Mutating a helical minibinder against the PacS ATPase

The surface in question, on the cation-transporting ATPase PacS from Moraxella, runs from the side of a helix, across a loop of small residues, to neighbouring strands and an acidic loop. The target sequence may be just one domain of the protein, and the minibinder has 91 residues.

Target: MSVETLTLKVYGMTCEGCETSVINAVSELAGVQDVEVNRPLEQAVVTYDDEVLDKIQIINAVESAGFSTT

Starting binder: SEIEEFVRMIARAESPEEREALAVGLRRAVRREFERRVRGLSYEEVRRVLREFAAEFRGYVEPIESREIRRFILRNFYRAGYEVLKEYRSR

Predicted starting complex, target first:
Amino acid sequence: MSVETLTLKVYGMTCEGCETSVINAVSELAGVQDVEVNRPLEQAVVTYDDEVLDKIQIINAVESAGFSTT
Amino acid sequence: SEIEEFVRMIARAESPEEREALAVGLRRAVRREFERRVRGLSYEEVRRVLREFAAEFRGYVEPIESREIRRFILRNFYRAGYEVLKEYRSR
Repeated sequence: MSVETLTLKVYGMTCEGCETSVINAVSELAGVQDVEVNRPLEQAVVTYDDEVLDKIQIINAVESAGFSTT
Repeated sequence: SEIEEFVRMIARAESPEEREALAVGLRRAVRREFERRVRGLSYEEVRRVLREFAAEFRGYVEPIESREIRRFILRNFYRAGYEVLKEYRSR
């Protein structure tokens, strides 16, 4: 159907509050169903509805929150 | 149901202004029902319920031919869902 999974590398998460910041920034996007952030792995796994949300919007939200995806 | 009725009304609306007014009602109805489903649950359980509720909700939206109307309705569903999810995350 239209539910997709995006796995991102997320750099700059140097504290425990950083995971929450990424979760908040991604979760507020209309279309996100779930976010798992693993700081030690430098990774976020996002489940989203691609009918309403593009992966680029997710990447932009993470970068706007202050973290690099490249 | 109240949610299905709002979806049908938005699908029939002829103006953007009418759609936005109905969207307010849709968001309230979704929030109310989601809160009812998750009362007393943990954050992890609320995440699961959102996925299940979203799958059910898409069934109401699927018959609508216009992609733009489907996207509008779905966005409003997820906005309401996030408001509830956020409250449980900070507990």

Every structure and outcome here is computed, with effects on binding predicted from modelled interfaces and never measured.

At the start, the binder's fourth helix makes most of the contacts. Its R70, R71, L74 and R75 gather around target E51 and V52, Y78 lies over target A30 and G31 and hydrogen-bonds to Q33 and D49, and Y82 and R89 meet the target helix. From the third helix, R47 and R51 form salt bridges with the acidic target strand carrying D34 and E36. Mutations are all in the binder, and each mutant is built on and compared with the best design so far.

R58F/L74A ranks far lower than the starting design. Beforehand, R58 on the third helix grazes target S2, V3, Q33 and D49, while L74 packs against target E51 and V52. The mutant cannot be placed with confidence. Losing a charge near an acid and shortening a packing side chain could both hurt, and their effects cannot be separated.

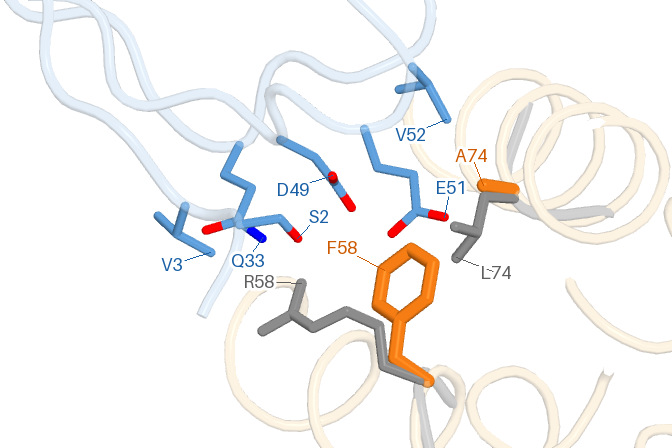
R58F/L74A laid onto the earlier pose near target Q33, D49, E51 and V52, with old side chains gray, new ones orange and target residues blue. In every panel, a dashed line is a polar contact in that particular model; the text follows the consensus of the predictions, so the two can differ.

L85K is predicted to be beneficial. The leucine, on the fourth helix, has no lasting contact, whereas lysine hydrogen-bonds to the backbone of target Q33 and forms a salt bridge with D34. Binder R51 gives up its own bridge to D34, and Y78 lets go of Q33. A long, flexible amine apparently suits this polar strand well enough to pay for that, and K85 is carried forward.

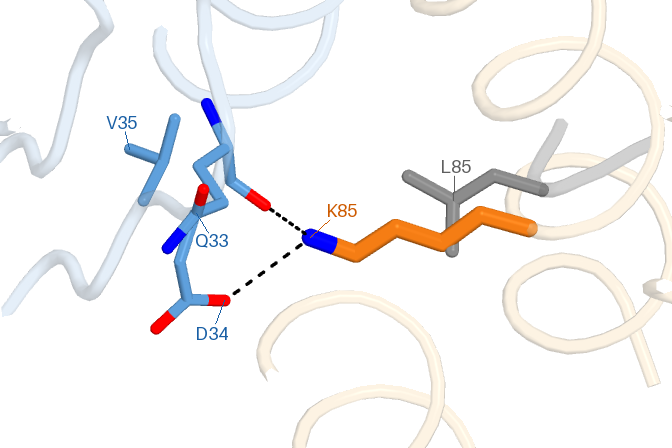
L85K with target Q33, D34 and V35.

R31I/L41M ranks higher and joins the best design so far. Position 31 is on the binder's second helix and 41 is in a loop, and neither holds a contact with the target before or after. The interface does not explain the gain, which might come through the binder's own fold.

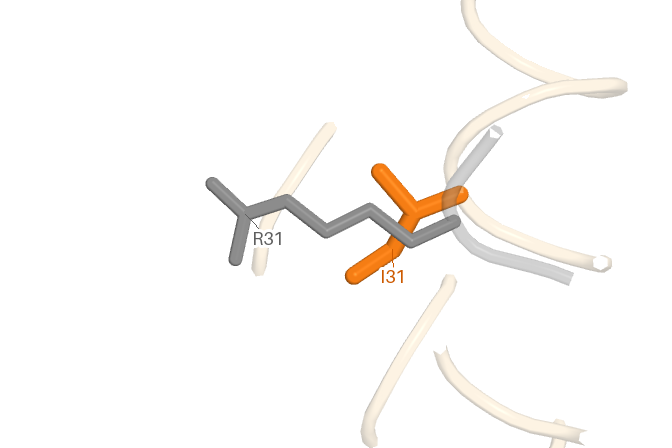
R31I, with no target residue near enough to draw.

L50F is expected to enhance affinity. On the third helix, leucine only brushes target Q33, while the larger phenylalanine packs against it. A flat ring is a plausible partner for a glutamine side chain, and the fuller contact seems to outweigh the loss of the salt bridge between binder K85 and target D34. F50 is kept.

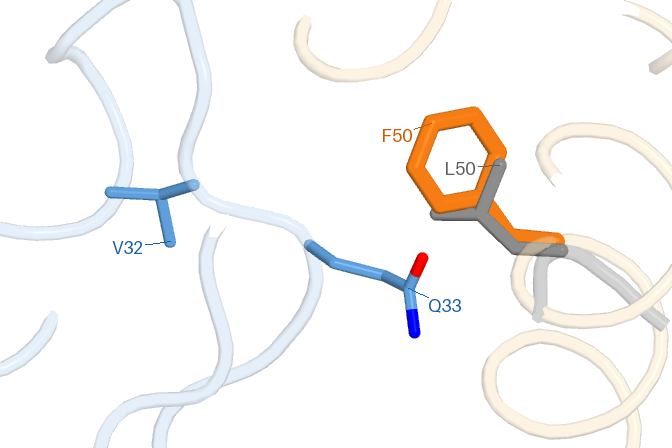
L50F beside target V32 and Q33.

R58Q is predicted to be strongly deleterious. In the best design so far, R58 hydrogen-bonds to target Q33. Glutamine instead rests against target M1 and hydrogen-bonds to D49, and binder Y78 takes up Q33 again. With contacts merely exchanged, the likelier cost is the loss of arginine's reach and positive charge beside an acidic patch.

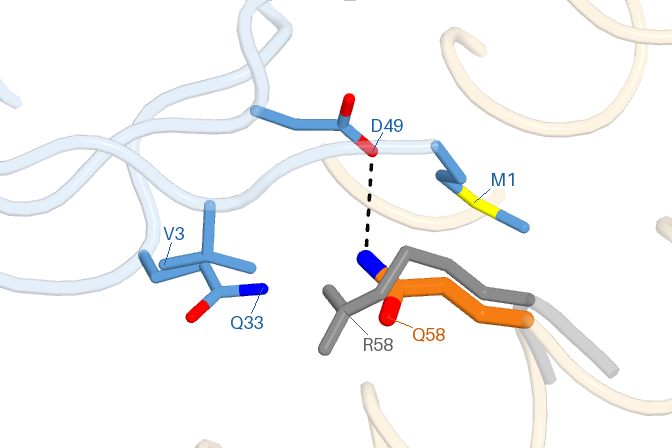
R58Q among target M1, V3, Q33 and D49.

A54L/E62W ranks much lower. Both sites are on the third helix, where residue 54 only skims target Q33 in either form and 62 stays clear of the target. Yet binder F50 and R58 both lose Q33, with R58 turning to target D49 and Y78 gaining a hydrogen bond to Q33. The added bulk may disturb how this helix sits, though neither mutation can be singled out.

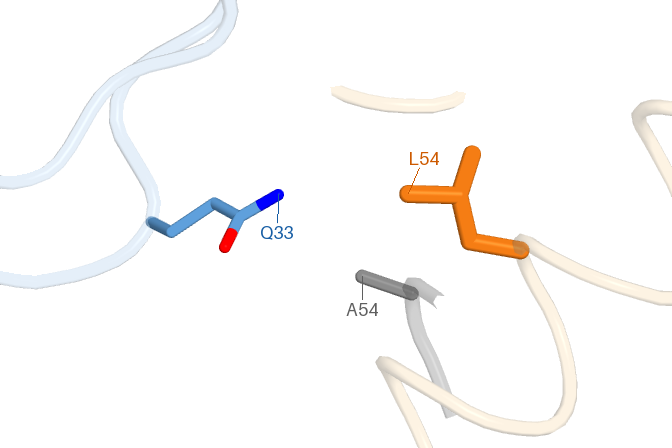
A54L next to target Q33.

Y78F is predicted to be neutral, so the tyrosine stays. Y78 covers target A30, G31, D49 and V52, and its hydroxyl bonds to D49. Phenylalanine gives up that bond and V52 but keeps the other packing and adds target V32 and Q33, while binder R58 forms a salt bridge with D49. The hydroxyl therefore looks dispensable, at least with an arginine nearby to serve the aspartate.

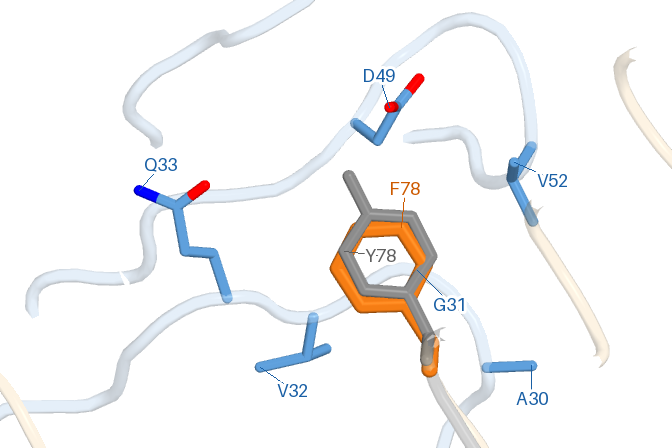
Y78F over target A30, G31, V32, Q33, D49 and V52.

Y78K is expected to reduce affinity sharply. The packing across the target's A30 and G31 loop disappears into an uncertain pose. Lysine could in principle pair with target D49, but a thin, charged chain is probably a poor cover for the flat patch that these small residues present.

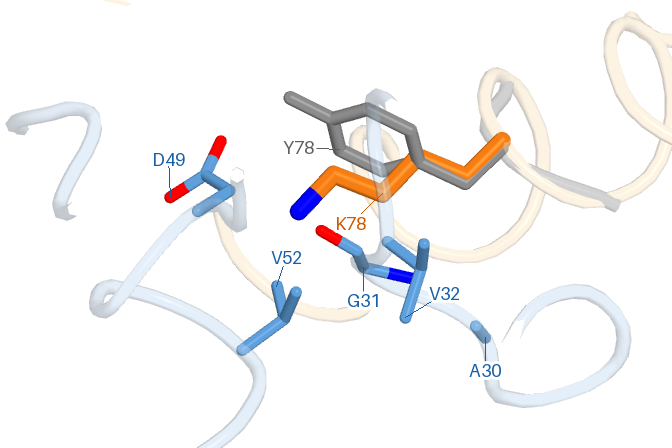
Y78K laid onto the earlier pose, with target A30, G31, V32, D49 and V52.

L74M/R79F ranks far below the best design so far. Where leucine sits firmly against target E51 and V52, methionine makes only glancing contact with D49 and V52. Further along the fourth helix, R79 just reaches target A30, and phenylalanine loses even that. Looser packing at 74 is a reasonable suspect, but the removal of the arginine may contribute.

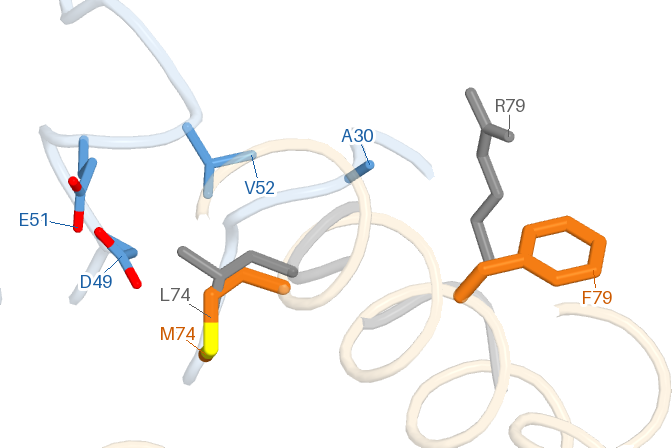
L74M/R79F with target A30, D49, E51 and V52.

E62M leaves the ranking essentially unchanged and is not adopted. The glutamate makes no persistent contact, and methionine reaches target E51. Meanwhile binder R58 trades its hydrogen bond to target Q33 for packing against V3 and D49 and a salt bridge with D49. This looks like an even exchange, suggesting that R58 need not hold one particular partner.

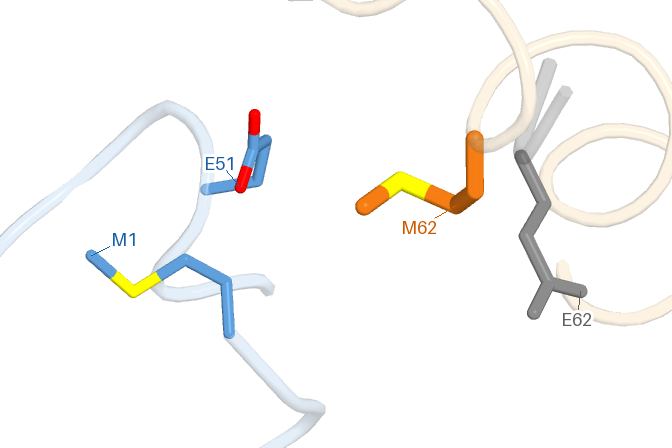
E62M near target M1 and E51.

R91L is also predicted to be neutral, and the arginine is retained. This is the binder's C-terminal residue, beyond the fourth helix, and neither side chain settles against the target, which fits the lack of effect.

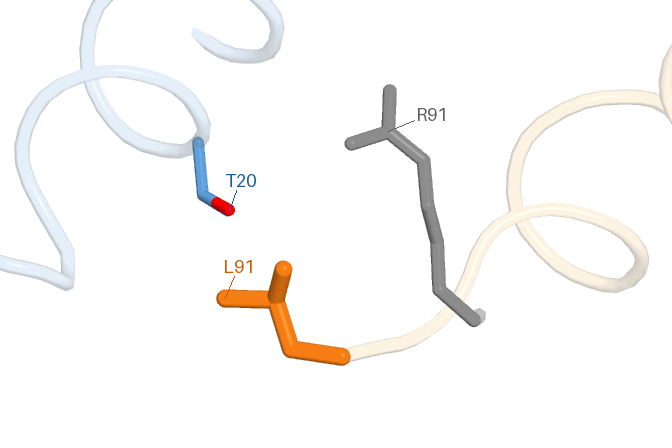
R91L near target T20, with the old binder laid onto the new pose.

For E62D/Y82G, the prediction is strongly deleterious. E62 lies outside the contacts, but Y82 packs against S27 and E28 on the target helix, and the mutant has no reliable pose. Glycine removes the whole ring and tends to destabilize helices, making it the likelier cause, although it is not tested alone.

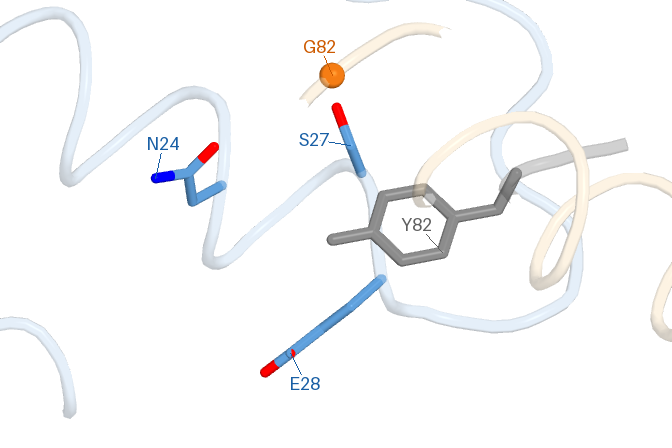
Y82G laid onto the earlier pose, facing target N24, S27 and E28.

Y78D ranks far lower, and the model is unsure where the binder sits. Aspartate is too short to replace the ring over target A30, G31 and V52, and it would bring a negative charge close to target D49. Lost packing and repulsion probably act together.

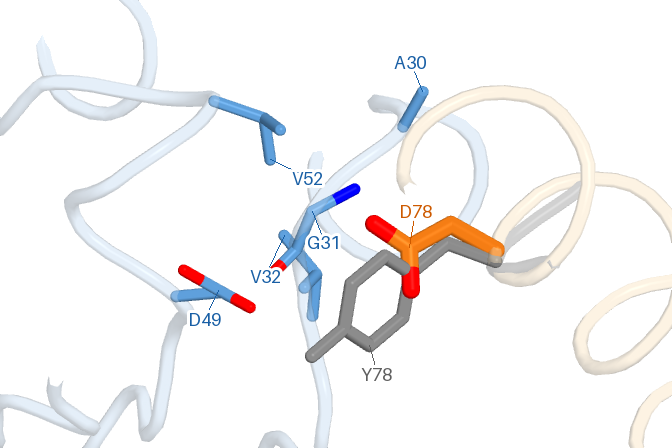
Y78D laid onto the earlier pose, with target A30, G31, V32, D49 and V52.

F50H/Y82N is expected to reduce affinity greatly. Histidine does not maintain phenylalanine's contact with target Q33. Asparagine replaces tyrosine's packing against target S27 and E28 with hydrogen bonds to the backbone of E28 and L29. Binder R51 and R58 gain salt bridges to target D34 and D49 respectively, while R89 slips off I23. The new polar contacts seem not to repay the lost packing.

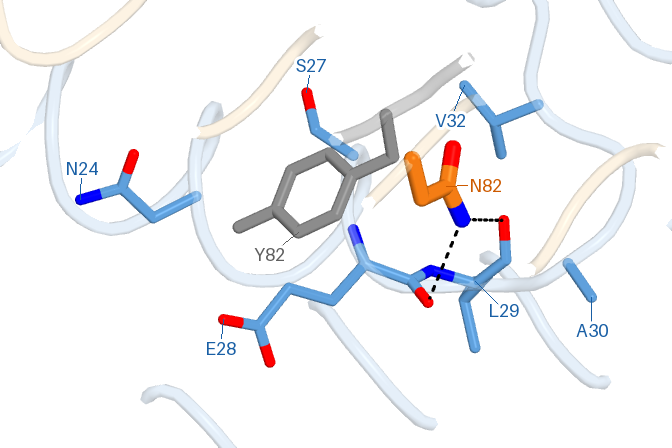
Y82N with target N24, S27, E28, L29, A30 and V32.

F50E is predicted to be highly deleterious. The ring against target Q33 is gone, and no dependable pose emerges. Glutamate offers little nonpolar surface and faces the strand that carries target D34, so both its shape and its charge are likely to be unsuitable.

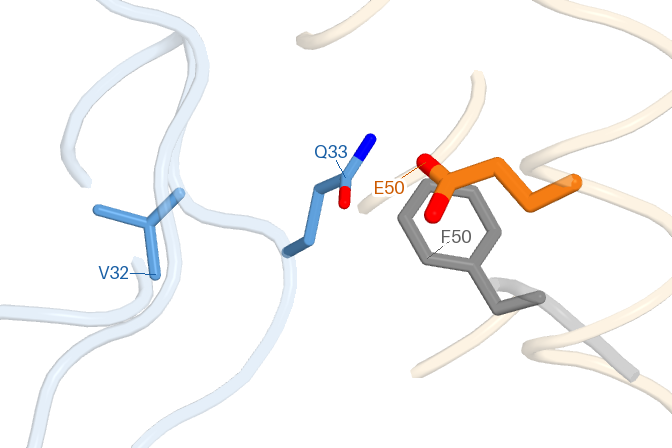
F50E beside target V32 and Q33.

F50L/R79I ranks lower. Back to leucine, position 50 loses its hold on target Q33, while isoleucine at 79 packs against target A30, which arginine only grazes. Binder R58 picks up target M1, and R71 gains a hydrogen bond to the backbone of V52 as R75 leaves that residue. The drop agrees with the earlier gain from L50F, though the share of R79I is unknown.

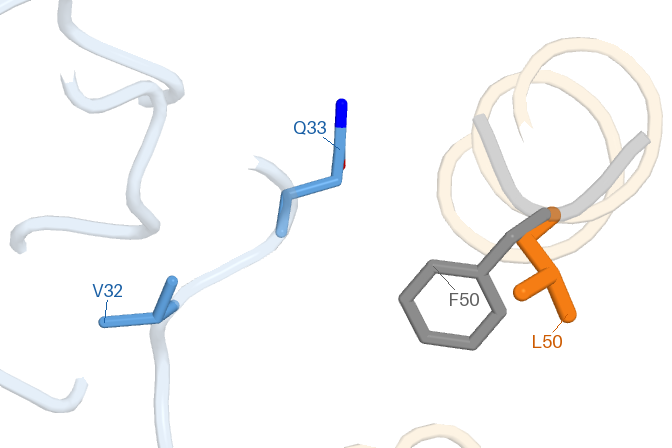
F50L beside target V32 and Q33.

Y78N is expected to reduce affinity severely. Asparagine can donate a hydrogen bond, as tyrosine does to target D49, but it cannot span the patch around A30 and G31, and the pose becomes uncertain. Since an uncharged replacement fares poorly too, and only phenylalanine is tolerated, the aromatic ring appears to be what matters here.

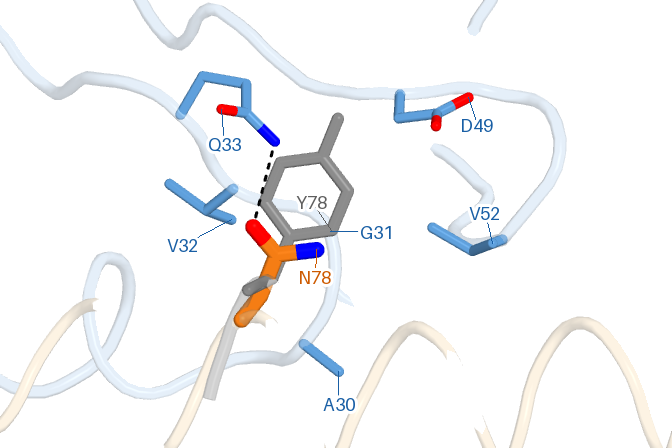
Y78N laid onto the earlier pose, with target A30, G31, V32, Q33, D49 and V52.

R58H/Y82F ranks much lower. Histidine behaves as glutamine does, leaving target Q33 to binder Y78, leaning on target M1 and hydrogen-bonding to D49. Phenylalanine at 82 preserves the packing against target S27 and E28. The resemblance to R58Q points to the missing arginine, since histidine is shorter and mostly uncharged, but a cost from Y82F is not excluded.

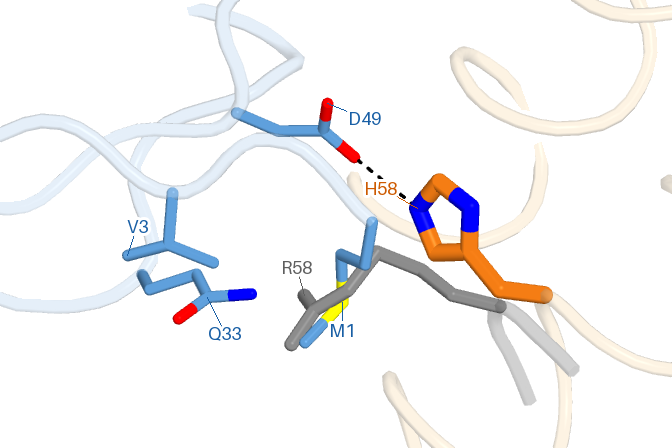
R58H among target M1, V3, Q33 and D49.

V61N/R75Y is predicted to be deleterious by a wide margin. Position 61, on the third helix, stays out of contact. R75 lies across target A30 and V52, whereas tyrosine keeps only A30. Elsewhere, binder R58 loses target Q33, R71 loses V52 and R89 loses I23. Such scattered losses suggest a shift of the whole binder, which either mutation could cause.

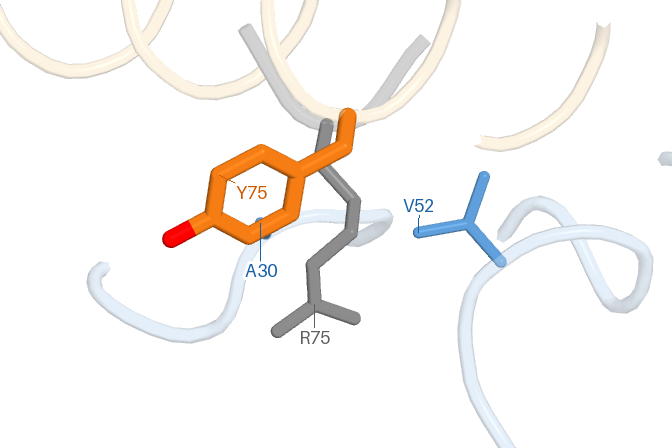
R75Y with target A30 and V52.

The best design overall carries R31I/L41M/L50F/L85K. It ranks far higher than the starting design, and its predicted interface is confident.

Final binder: SEIEEFVRMIARAESPEEREALAVGLRRAVIREFERRVRGMSYEEVRRVFREFAAEFRGYVEPIESREIRRFILRNFYRAGYEVKKEYRSR

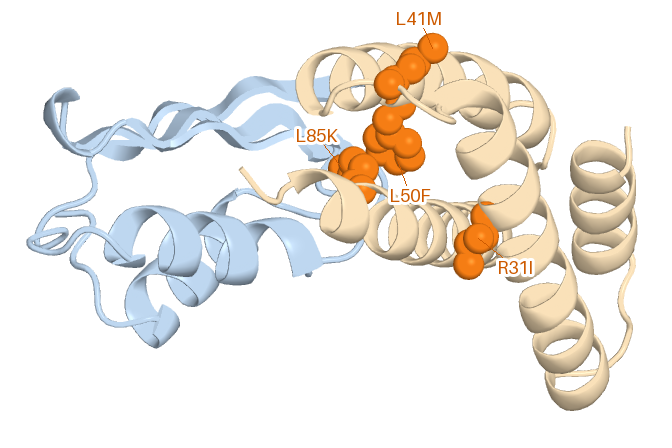
The final complex, with the target pale blue, the binder pale orange and the side chains that differ from the start as orange spheres.

For this target, the predictions favor aromatic packing surrounded by long, positively charged side chains. Binder position 78 needs a ring, tyrosine or phenylalanine, over target A30 and G31. Position 50 prefers phenylalanine against target Q33, 58 prefers arginine within reach of target Q33 and D49, and 85 gains from a lysine that meets the backbone of Q33.

L74 and R75 against target V52, and Y82 against the target helix, look worth preserving, although they are only ever changed in double mutants. Binder R47, R70, R71 and R89 hold the edges, from target D34 and E36 to E51 and N24, but are untested. Away from the interface, I31 and M41 are favored as a pair. The predictions argue against acids at 50 or 78, against small or charged substitutes for the rings, and against uncharged replacements at 58, even when the model offers a new hydrogen bond in return.